Study guide: swaps in a two-helix minibinder on a SUKH-3 domain protein

The most distinctive feature of this site is a tryptophan on a strand of the target, a broad aromatic surface with a glutamate nearby. The target is a SUKH-3 domain containing protein, and the binder is a 65-residue minibinder that lays two helices across it. Structures and outcomes alike are a prediction model's view of the interface; nothing here was measured in a lab.

Target sequence: MTSYLPAGWTIEQIRTLSQDRSATPLSLDRLVVVEQPGQNEYMTLRPEAVLGFHDLCLVLDDGEWYMGQLGTDGSVVCWASYGPDLAEAIRNL
Starting binder sequence: SKEEIAELMERIREAFQEQLVEYREKMKALVSGEISEEEFQEFAAYWQSVMDDFYAELRELQANQ

Predicted starting complex, target first:
């Protein structure tokens, strides 16, 4: 298992704050991309963490939390970002 | 065309934002017991299907670029 939690967080804290009891870390061994506003193309991320909330995901890459969707092929496409604070990113779920 | 791709990506972004709003509402309903886990999973499956169709359309347009 190559997934892990961001520093200072437990999965129970994440589940409590999101109110999603199914919240779980996901494997980093997957394609993760982010849509580049105004450029009509995707940029591939090398995330440090991926958290699943049913079909929605929060992805940590280079100090930035992105929000996206888990596809049926296991890839994640991110469409939004919320800065460096996980609690703030969860509040935007 | 680039214009068609841009328009589709904007539609996908809008759909994603709609999904987020509904996720929040459905999660509250699930926690309160207003809907069942099965009903929540039906909501999730619906959005998975909607987004998968969008991604397939996007791949088709990009391949024809």
């Amino acid at each position: 298992m190559t997934s892990y939690l961001p520093a200072g967080w437990t999965i129970e804290q994440i589940r409590t704050l999101s109110q999603d009891r199914s919240a779980t870390p996901l494997s980093l061994d997957r394609l993760v991309v982010v849509e580049q506003p105004g450029q009509n193309e995707y940029m591939t991320l090398r995330p440090e963490a991926v958290l699943g909330f049913h079909d929605l995901c929060l992805v940590l890459d280079d100090g930035e939390w992105y929000m996206g969707q888990l596809g049926t092929d296991g890839s994640v496409v991110c469409w939004a970002s919320y800065g460096p604070d996980l609690a703030e990113a969860i509040r935007n779920l | 065309s680039k214009e068609e791709i841009a328009e589709l990506m904007e539609r996908i972004r809008e759909a994603f934002q709609e999904q987020l709003v509904e996720y929040r509402e459905k999660m509250k309903a699930l926690v309160s017991g207003e809907i069942s886990e099965e009903e929540f999973q039906e909501f999730a499956a619906y959005w998975q299907s909607v987004m998968d169709d969008f991604y397939a359309e996007l791949r088709e347009l990009q391949a024809n670029q």

The tryptophan is W79 and the glutamate is E35. In the starting design, helix 1 of the binder covers both, and also reaches L56, M67 and L93 of the target. Helix 2 runs along Q69, L70 and T72. Every swap below is made in the binder, on the working design, which changes only when a swap is predicted to improve it. Try to answer each question before reading on.

Step 1. Do I12K and E37R, made together, weaken or strengthen predicted binding to the target? I12, on helix 1, rests against the target's W79. E37, on helix 2, only just reaches the target's H54.
Prediction: They weaken it, by a large margin, and the working design stays as it was. The model no longer places the complex with confidence, so no new contacts can be read. Lysine's charge probably suits the face of W79 poorly, though E37R may share the blame.

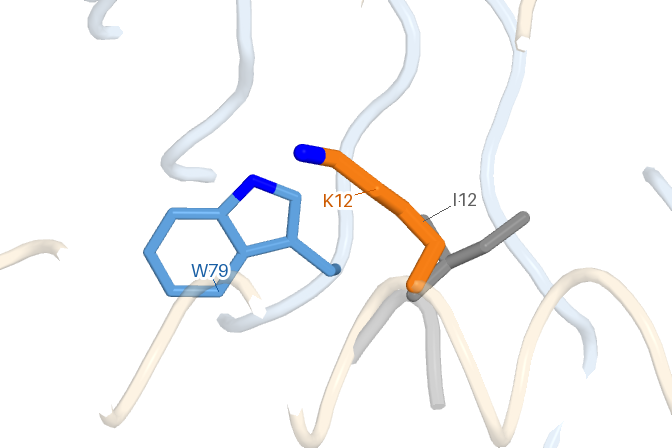
Close-up of I12K, with the old side chain in gray, the new one in orange and the target's W79 in blue. These views use one predicted model apiece and draw its polar contacts as dashes; only those that persist from model to model count as bonds in the text.

Step 2. I'm curious whether K2E, A6L and Y55Q together leave the target more firmly bound, by prediction, than the working design does. K2 and A6, on helix 1, lie at the fringe of the target's N40. Y55, on helix 2, hydrogen-bonds to the target's Q69 and W79 and packs against V77.
Prediction: No, far less firmly, so none of the three is kept. Again there is no trustworthy placement to inspect. Glutamine lacks both the ring and the hydroxyl of tyrosine, a likely cost, but the three swaps are not separated.

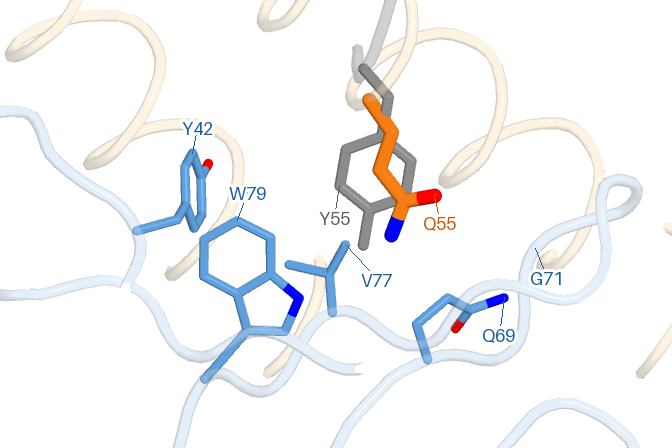
Close-up of Y55Q with the target's Y42, Q69, G71, V77 and W79.

Step 3. Would you say the variant with R24Y and D52E is predicted to bind more tightly or more loosely than the working design? R24, on helix 1, hydrogen-bonds to the backbone of the target's N92 and L93 and packs on L93. D52, on helix 2, has slight contact with G71 and T72.
Prediction: Much more loosely, and the working design is unchanged. The model gives no reliable arrangement for the pair. A rigid aromatic ring may be a poor stand-in for arginine's flexible chain here, though D52E could also contribute.

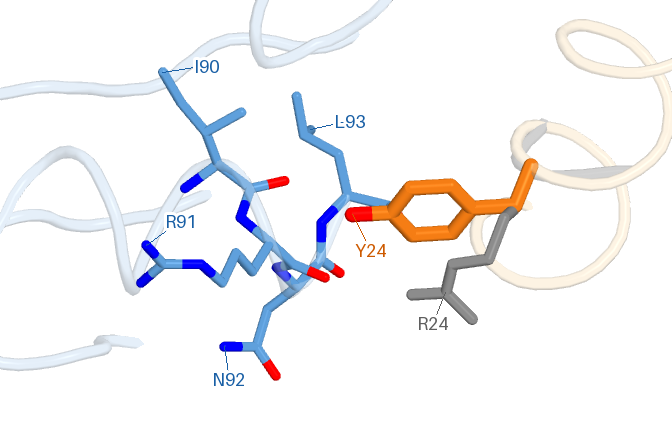
Close-up of R24Y, laid onto the earlier design's pose, with the target's I90, R91, N92 and L93.

Step 4. Is it true that I12F would leave predicted binding to the target unaffected? I12 still packs on the target's W79, and this time the replacement is also nonpolar.
Prediction: No, binding would drop sharply, and isoleucine stays. The complex is not placed confidently. Since phenylalanine keeps the nonpolar character, its larger size is the likelier problem.

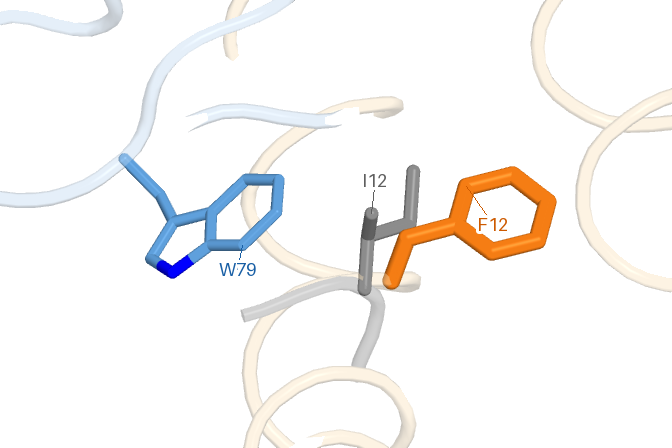
Close-up of I12F with the target's W79.

Step 5. True or false: with Q62M, the binder is no longer predicted to bind the target as well as the working design. Q62 lies near the end of helix 2 and has no steady contact with the target.
Prediction: True, it binds less well, and the swap is dropped. M62 makes no steady contact either. Elsewhere, R13 loses a hydrogen bond to the backbone of the target's W79 and Y55 loses one to W79, while Q19 gains one to Q69, D52 packs on T72 and R59 pairs with D73. With gains and losses mixed, the contacts don't explain the result.

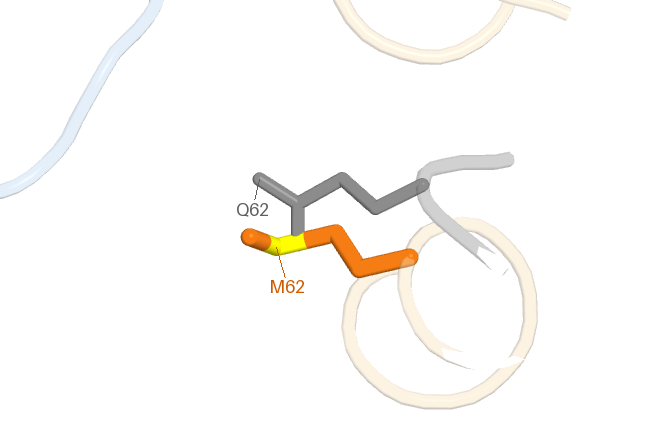
Close-up of Q62M, where no target residue is close enough to be drawn.

Step 6. True or false: relative to the working design, R24N would favor predicted binding to the target. R24 holds the backbone of the target's N92 and L93 and packs on L93.
Prediction: True, binding improves, and N24 joins the working design. N24 keeps the hydrogen bond to the backbone of L93 and the packing there, but gives up N92. D52 now packs on T72, while R13 loses its hydrogen bond to the backbone of W79. A shorter polar side chain is apparently enough at this edge.

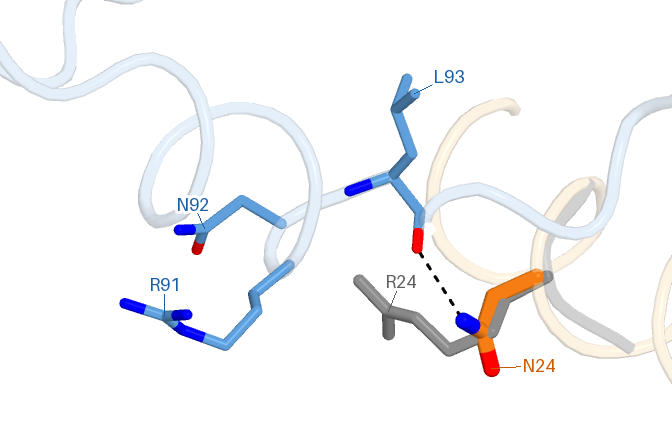
Close-up of R24N with the target's R91, N92 and L93.

Step 7. Do A6S and Q62M together weaken or strengthen predicted binding to the target? A6 packs on the target's N40, and Q62 lies at the margin of Y42.
Prediction: They strengthen it, by a large margin, and both are carried forward. S6 hydrogen-bonds to N40, as does the backbone of K2, while M62 has faint contact with N40 and Y42. Y55 loses its hydrogen bond to W79. Serine's polar group probably suits N40 better than alanine, but the gain belongs to the pair: Q62M alone lost ground in the starting design, and A6S alone is untested.

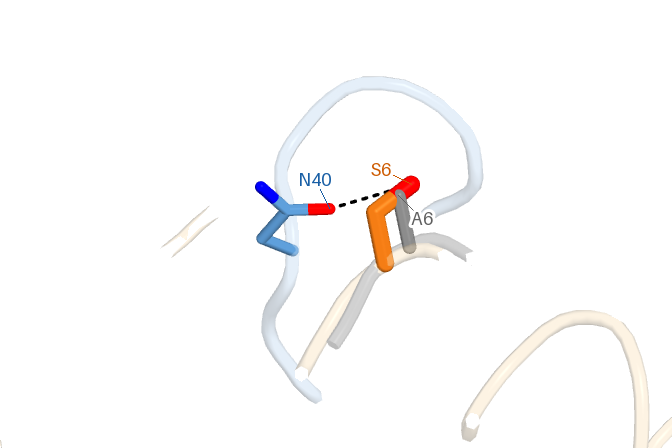
Close-up of A6S with the target's N40.

Step 8. I'd appreciate your view on whether F16E leaves the target more firmly bound, by prediction, than the working design does. F16, in the middle of helix 1, packs on the target's L56, M67, G68, Q69 and W79.
Prediction: No, far less firmly, and F16 stays for now. The model has no dependable placement for this variant. In this version of the binder, a charged side chain may not make up for the broad nonpolar cover of the ring.

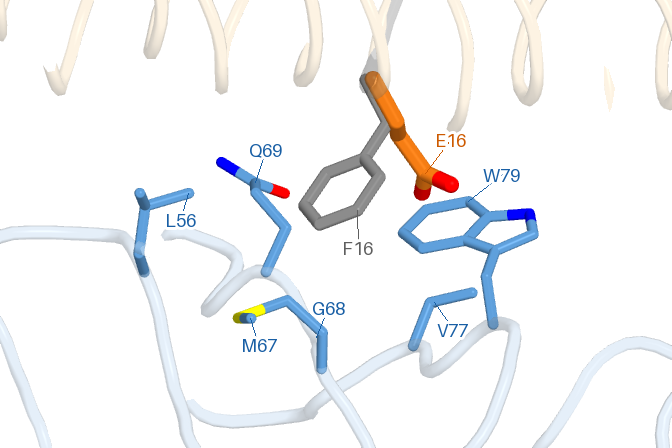
Close-up of F16E, laid onto the earlier design's pose, with the target's L56, M67, G68, Q69, V77 and W79.

Step 9. Is the variant with F16E, N24R and L58M predicted to bind more tightly or more loosely than the working design? F16 has the same broad contacts as before, N24 holds the target's L93, and L58, on helix 2, packs on Y42.
Prediction: More tightly, and all three swaps are carried forward. E16 packs on W79 despite sitting near the like-charged E35. R24, the starting residue restored, hydrogen-bonds to the backbone of N92 and packs on L93, and M58 keeps Y42. M9 and R13 now reach P37, and Q19 hydrogen-bonds to Q69, though M9 leaves E35 and E41 and the K2 backbone bond to N40 is lost. F16E alone failed, so its company seems to matter; the contacts don't show which partner helps.

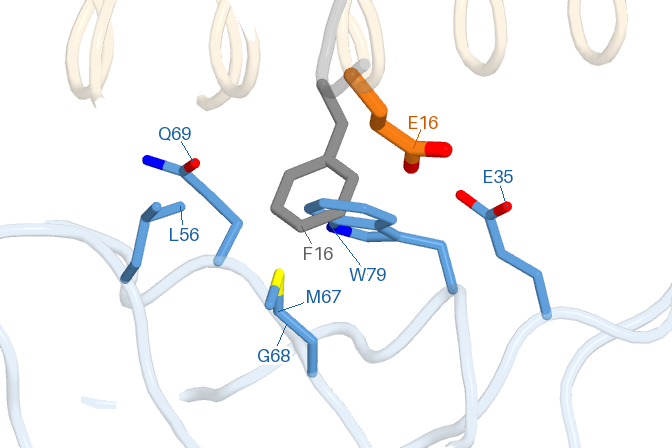
Close-up of F16E with the target's E35, L56, M67, G68, Q69 and W79.

Step 10. Is it true that M9F and E16R together would leave predicted binding to the target unaffected? M9, on helix 1, packs on the target's P37, N40 and Y42. E16 packs on W79 close to E35.
Prediction: No, binding would drop, and both swaps are discarded. F9 keeps its neighbors and adds E35, and R16 forms a salt bridge with E35 while still touching W79. But R13 loses its own salt bridge with E35. The new charge pair may therefore replace an old one rather than add to it.

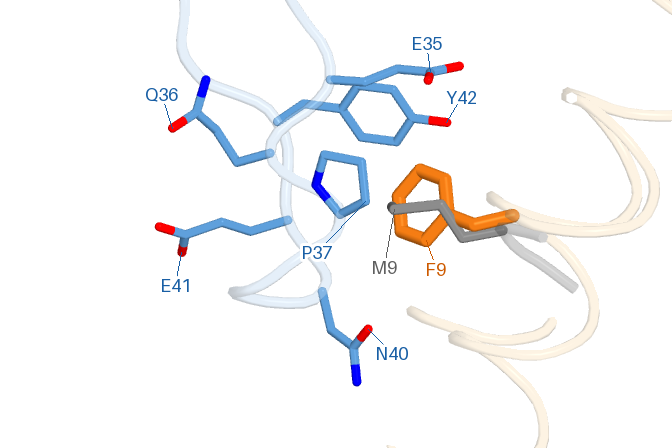
Close-up of M9F with the target's E35, Q36, P37, N40, E41 and Y42.

Step 11. True or false: with Y55F, the binder is no longer predicted to bind the target as well as the working design. Y55 now packs on the target's Q69 and V77, and the swap removes only its hydroxyl.
Prediction: True, it binds far less well, so tyrosine stays. F55 packs on the same two residues. R24 gains a hydrogen bond to the backbone of L93, and V31 loses Q19. The contacts don't account for so large a drop; losing the polar hydroxyl is the plain suspect.

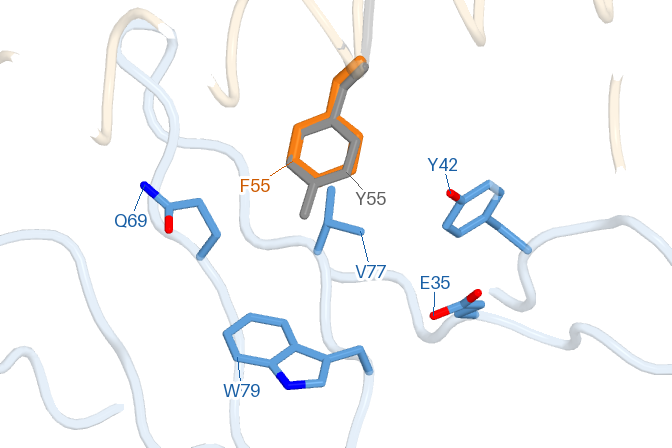
Close-up of Y55F with the target's E35, Y42, Q69, V77 and W79.

Step 12. True or false: relative to the working design, Q48Y would favor predicted binding to the target. Q48, on helix 2, hydrogen-bonds to the backbone of the target's L70 and packs on G71 and T72.
Prediction: False; it would disfavor binding, strongly, and Q48 is kept. No placement is confident enough to read. Tyrosine is bulkier and lacks glutamine's amide, which may be what this spot uses.

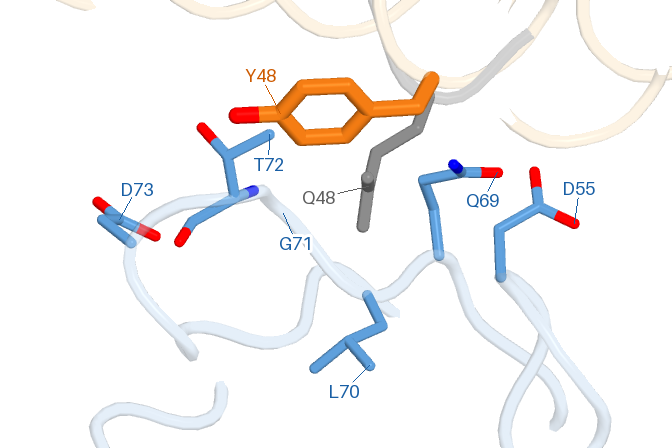
Close-up of Q48Y, laid onto the earlier design's pose, with the target's D55, Q69, L70, G71, T72 and D73.

Step 13. Do S6E, R13G and Q41F together weaken or strengthen predicted binding to the target? S6 lies beside the target's N40, R13 forms a salt bridge with E35 and packs on P37, and Q41, on helix 2, has a light touch on H54.
Prediction: They weaken it greatly, and the working design stands. The model cannot settle the complex. Glycine has no charge to pair with E35, a probable loss, but the three effects can't be separated.

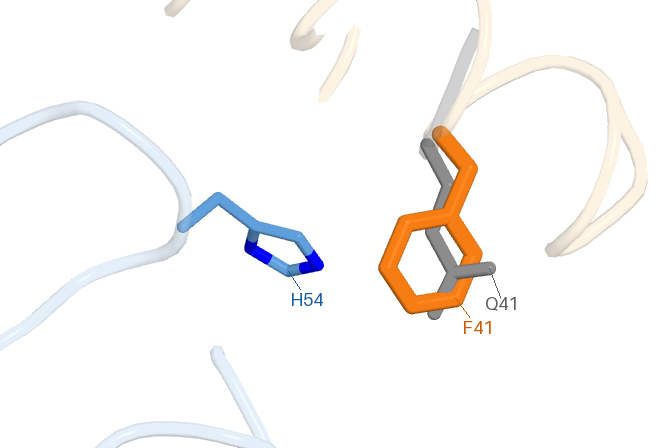
Close-up of Q41F, laid onto the earlier design's pose, with the target's H54.

Step 14. I wonder whether A44H, W47S and M51I together leave the target more firmly bound, by prediction, than the working design does. All three are on helix 2: A44 packs on the target's D55, W47 skims D55 and Q69, and M51 packs on Q69.
Prediction: No, far less firmly, and all three are set aside. The resulting arrangement is too uncertain to describe. Serine is much smaller than tryptophan and may leave a gap, but no single swap can be blamed.

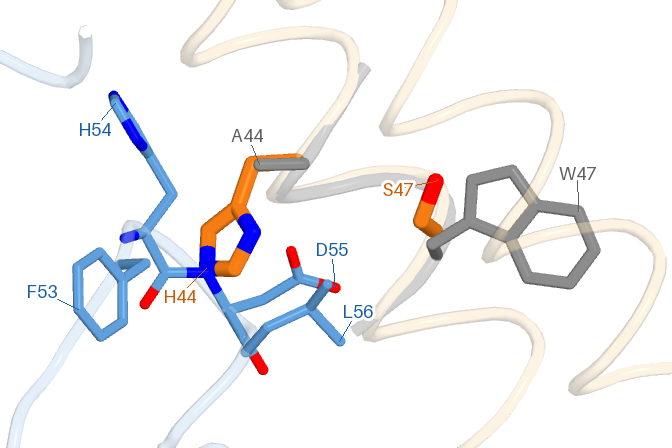
Close-up of A44H and W47S, laid onto the earlier design's pose, with the target's F53, H54, D55 and L56.

Step 15. Would L20M, Q48I and D52Y together make predicted binding tighter or looser than in the working design? L20 packs on the target's M67, W79 and L93. Q48 holds the backbone of L70 and packs on G71 and T72. D52 hydrogen-bonds to T72, side chain and backbone, and packs on it.
Prediction: Much looser, and none is kept. M20 keeps its contacts and adds L56, I48 packs on D55, G71 and T72, and Y52 packs on T72 and D73. R24 also gains the backbone of L93, while V31 loses Q19. The hydrogen bonds from positions 48 and 52 are gone, and that lost polar pairing probably outweighs the added packing.

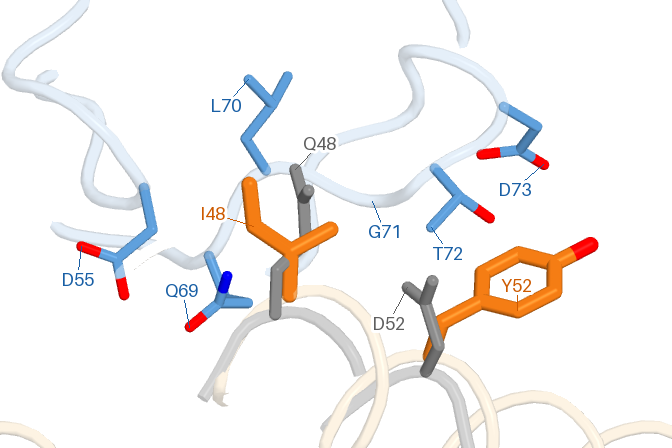
Close-up of Q48I and D52Y with the target's D55, Q69, L70, G71, T72 and D73.

Step 16. Is it true that R13K, L20Y and E37N together would leave predicted binding to the target unaffected? R13 pairs with the target's E35 and packs on P37, L20 packs on M67, W79 and L93, and E37 grazes H54.
Prediction: No, binding would drop severely, and the working design is unchanged. The model offers no clear placement. Tyrosine is bulkier and more polar than leucine, which may suit that nonpolar patch badly, though R13K and E37N remain possible causes.

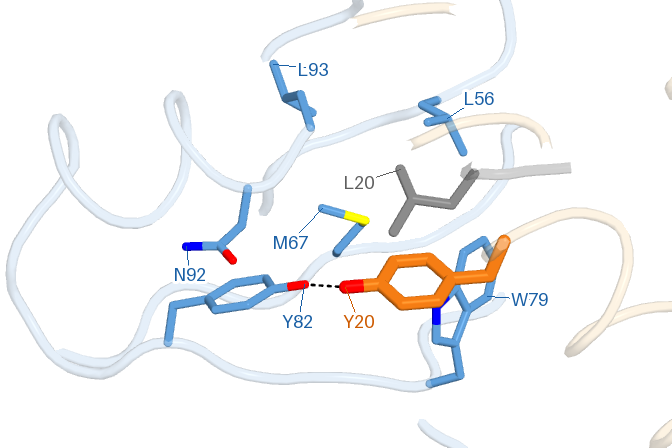
Close-up of L20Y with the target's L56, M67, W79, Y82, N92 and L93.

Step 17. True or false: with E16G, the binder is no longer predicted to bind the target as well as the working design. E16 packs on the target's W79 but sits near the like-charged E35.
Prediction: True, it binds less well, and E16 stays. G16 has only marginal contact with W79. M9 gains E35, and R13 and Q17 gain W79, but R13 leaves P37, Q19 loses its hydrogen bond to Q69 and V31 loses Q19. Glycine is probably too small to cover W79, a cost that removing the like charge doesn't repay.

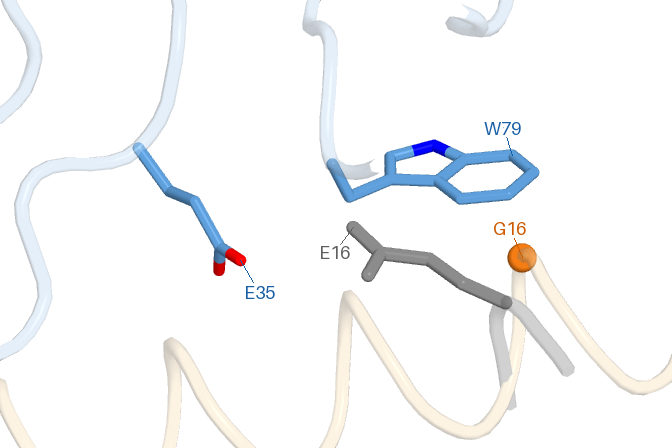
Close-up of E16G with the target's E35 and W79.

Step 18. True or false: relative to the working design, F40Y would favor predicted binding to the target. F40, on helix 2, packs on the target's H54, and the swap adds only a hydroxyl.
Prediction: False; it would disfavor binding, by a large margin, and F40 stays. There is no confident placement to examine. The added polar group may be unwelcome beside H54.

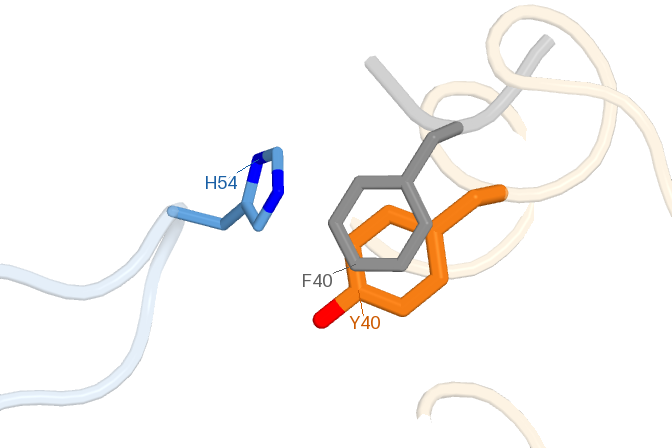
Close-up of F40Y with the target's H54.

The overall best is the design from step 9, predicted to be far better than the start. It differs by A6S, F16E, L58M and Q62M, with R24 back in place.

Final binder sequence: SKEEISELMERIREAEQEQLVEYREKMKALVSGEISEEEFQEFAAYWQSVMDDFYAEMRELMANQ

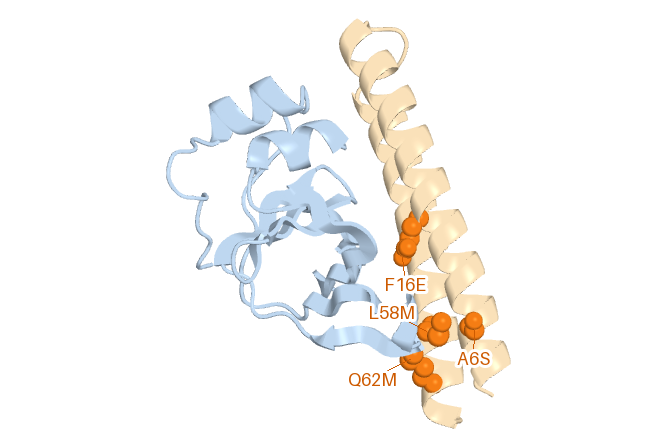
The whole final complex, with the target in pale blue, the binder in pale orange and the side chains that differ from the start as orange spheres.

What this target wants from a binder

For W79, the predictions favor a mid-sized nonpolar side chain at position 12: phenylalanine failed alone, and lysine failed in company. Position 20 also faces nonpolar surface, and leucine is the safe choice, though its replacements were only tried in groups. Near E35, keep the arginine at 13; both of its replacements came in losing groups. Position 16 depends on its surroundings: glutamate failed alone but succeeded with N24R and L58M, and glycine then did worse.

On helix 2, keep Q48 for the backbone of L70, the acid at D52 for T72, Y55 beside Q69 and V77, and F40 against H54. Single swaps support Q48, Y55 and F40; the case for D52 rests on grouped swaps. Even a change of one hydroxyl, lost at 55 or added at 40, is predicted to be costly.

At the edges there is more freedom. Position 24 accepts arginine or asparagine near L93, while tyrosine failed alongside D52E. A small polar serine at 6 suits N40, and methionines at 58 and 62 suit Y42, though each arrived in a winning group and none is proven alone. Above all, avoid bulk or charge against W79, and avoid giving up the polar contacts at L70 and T72 for extra packing.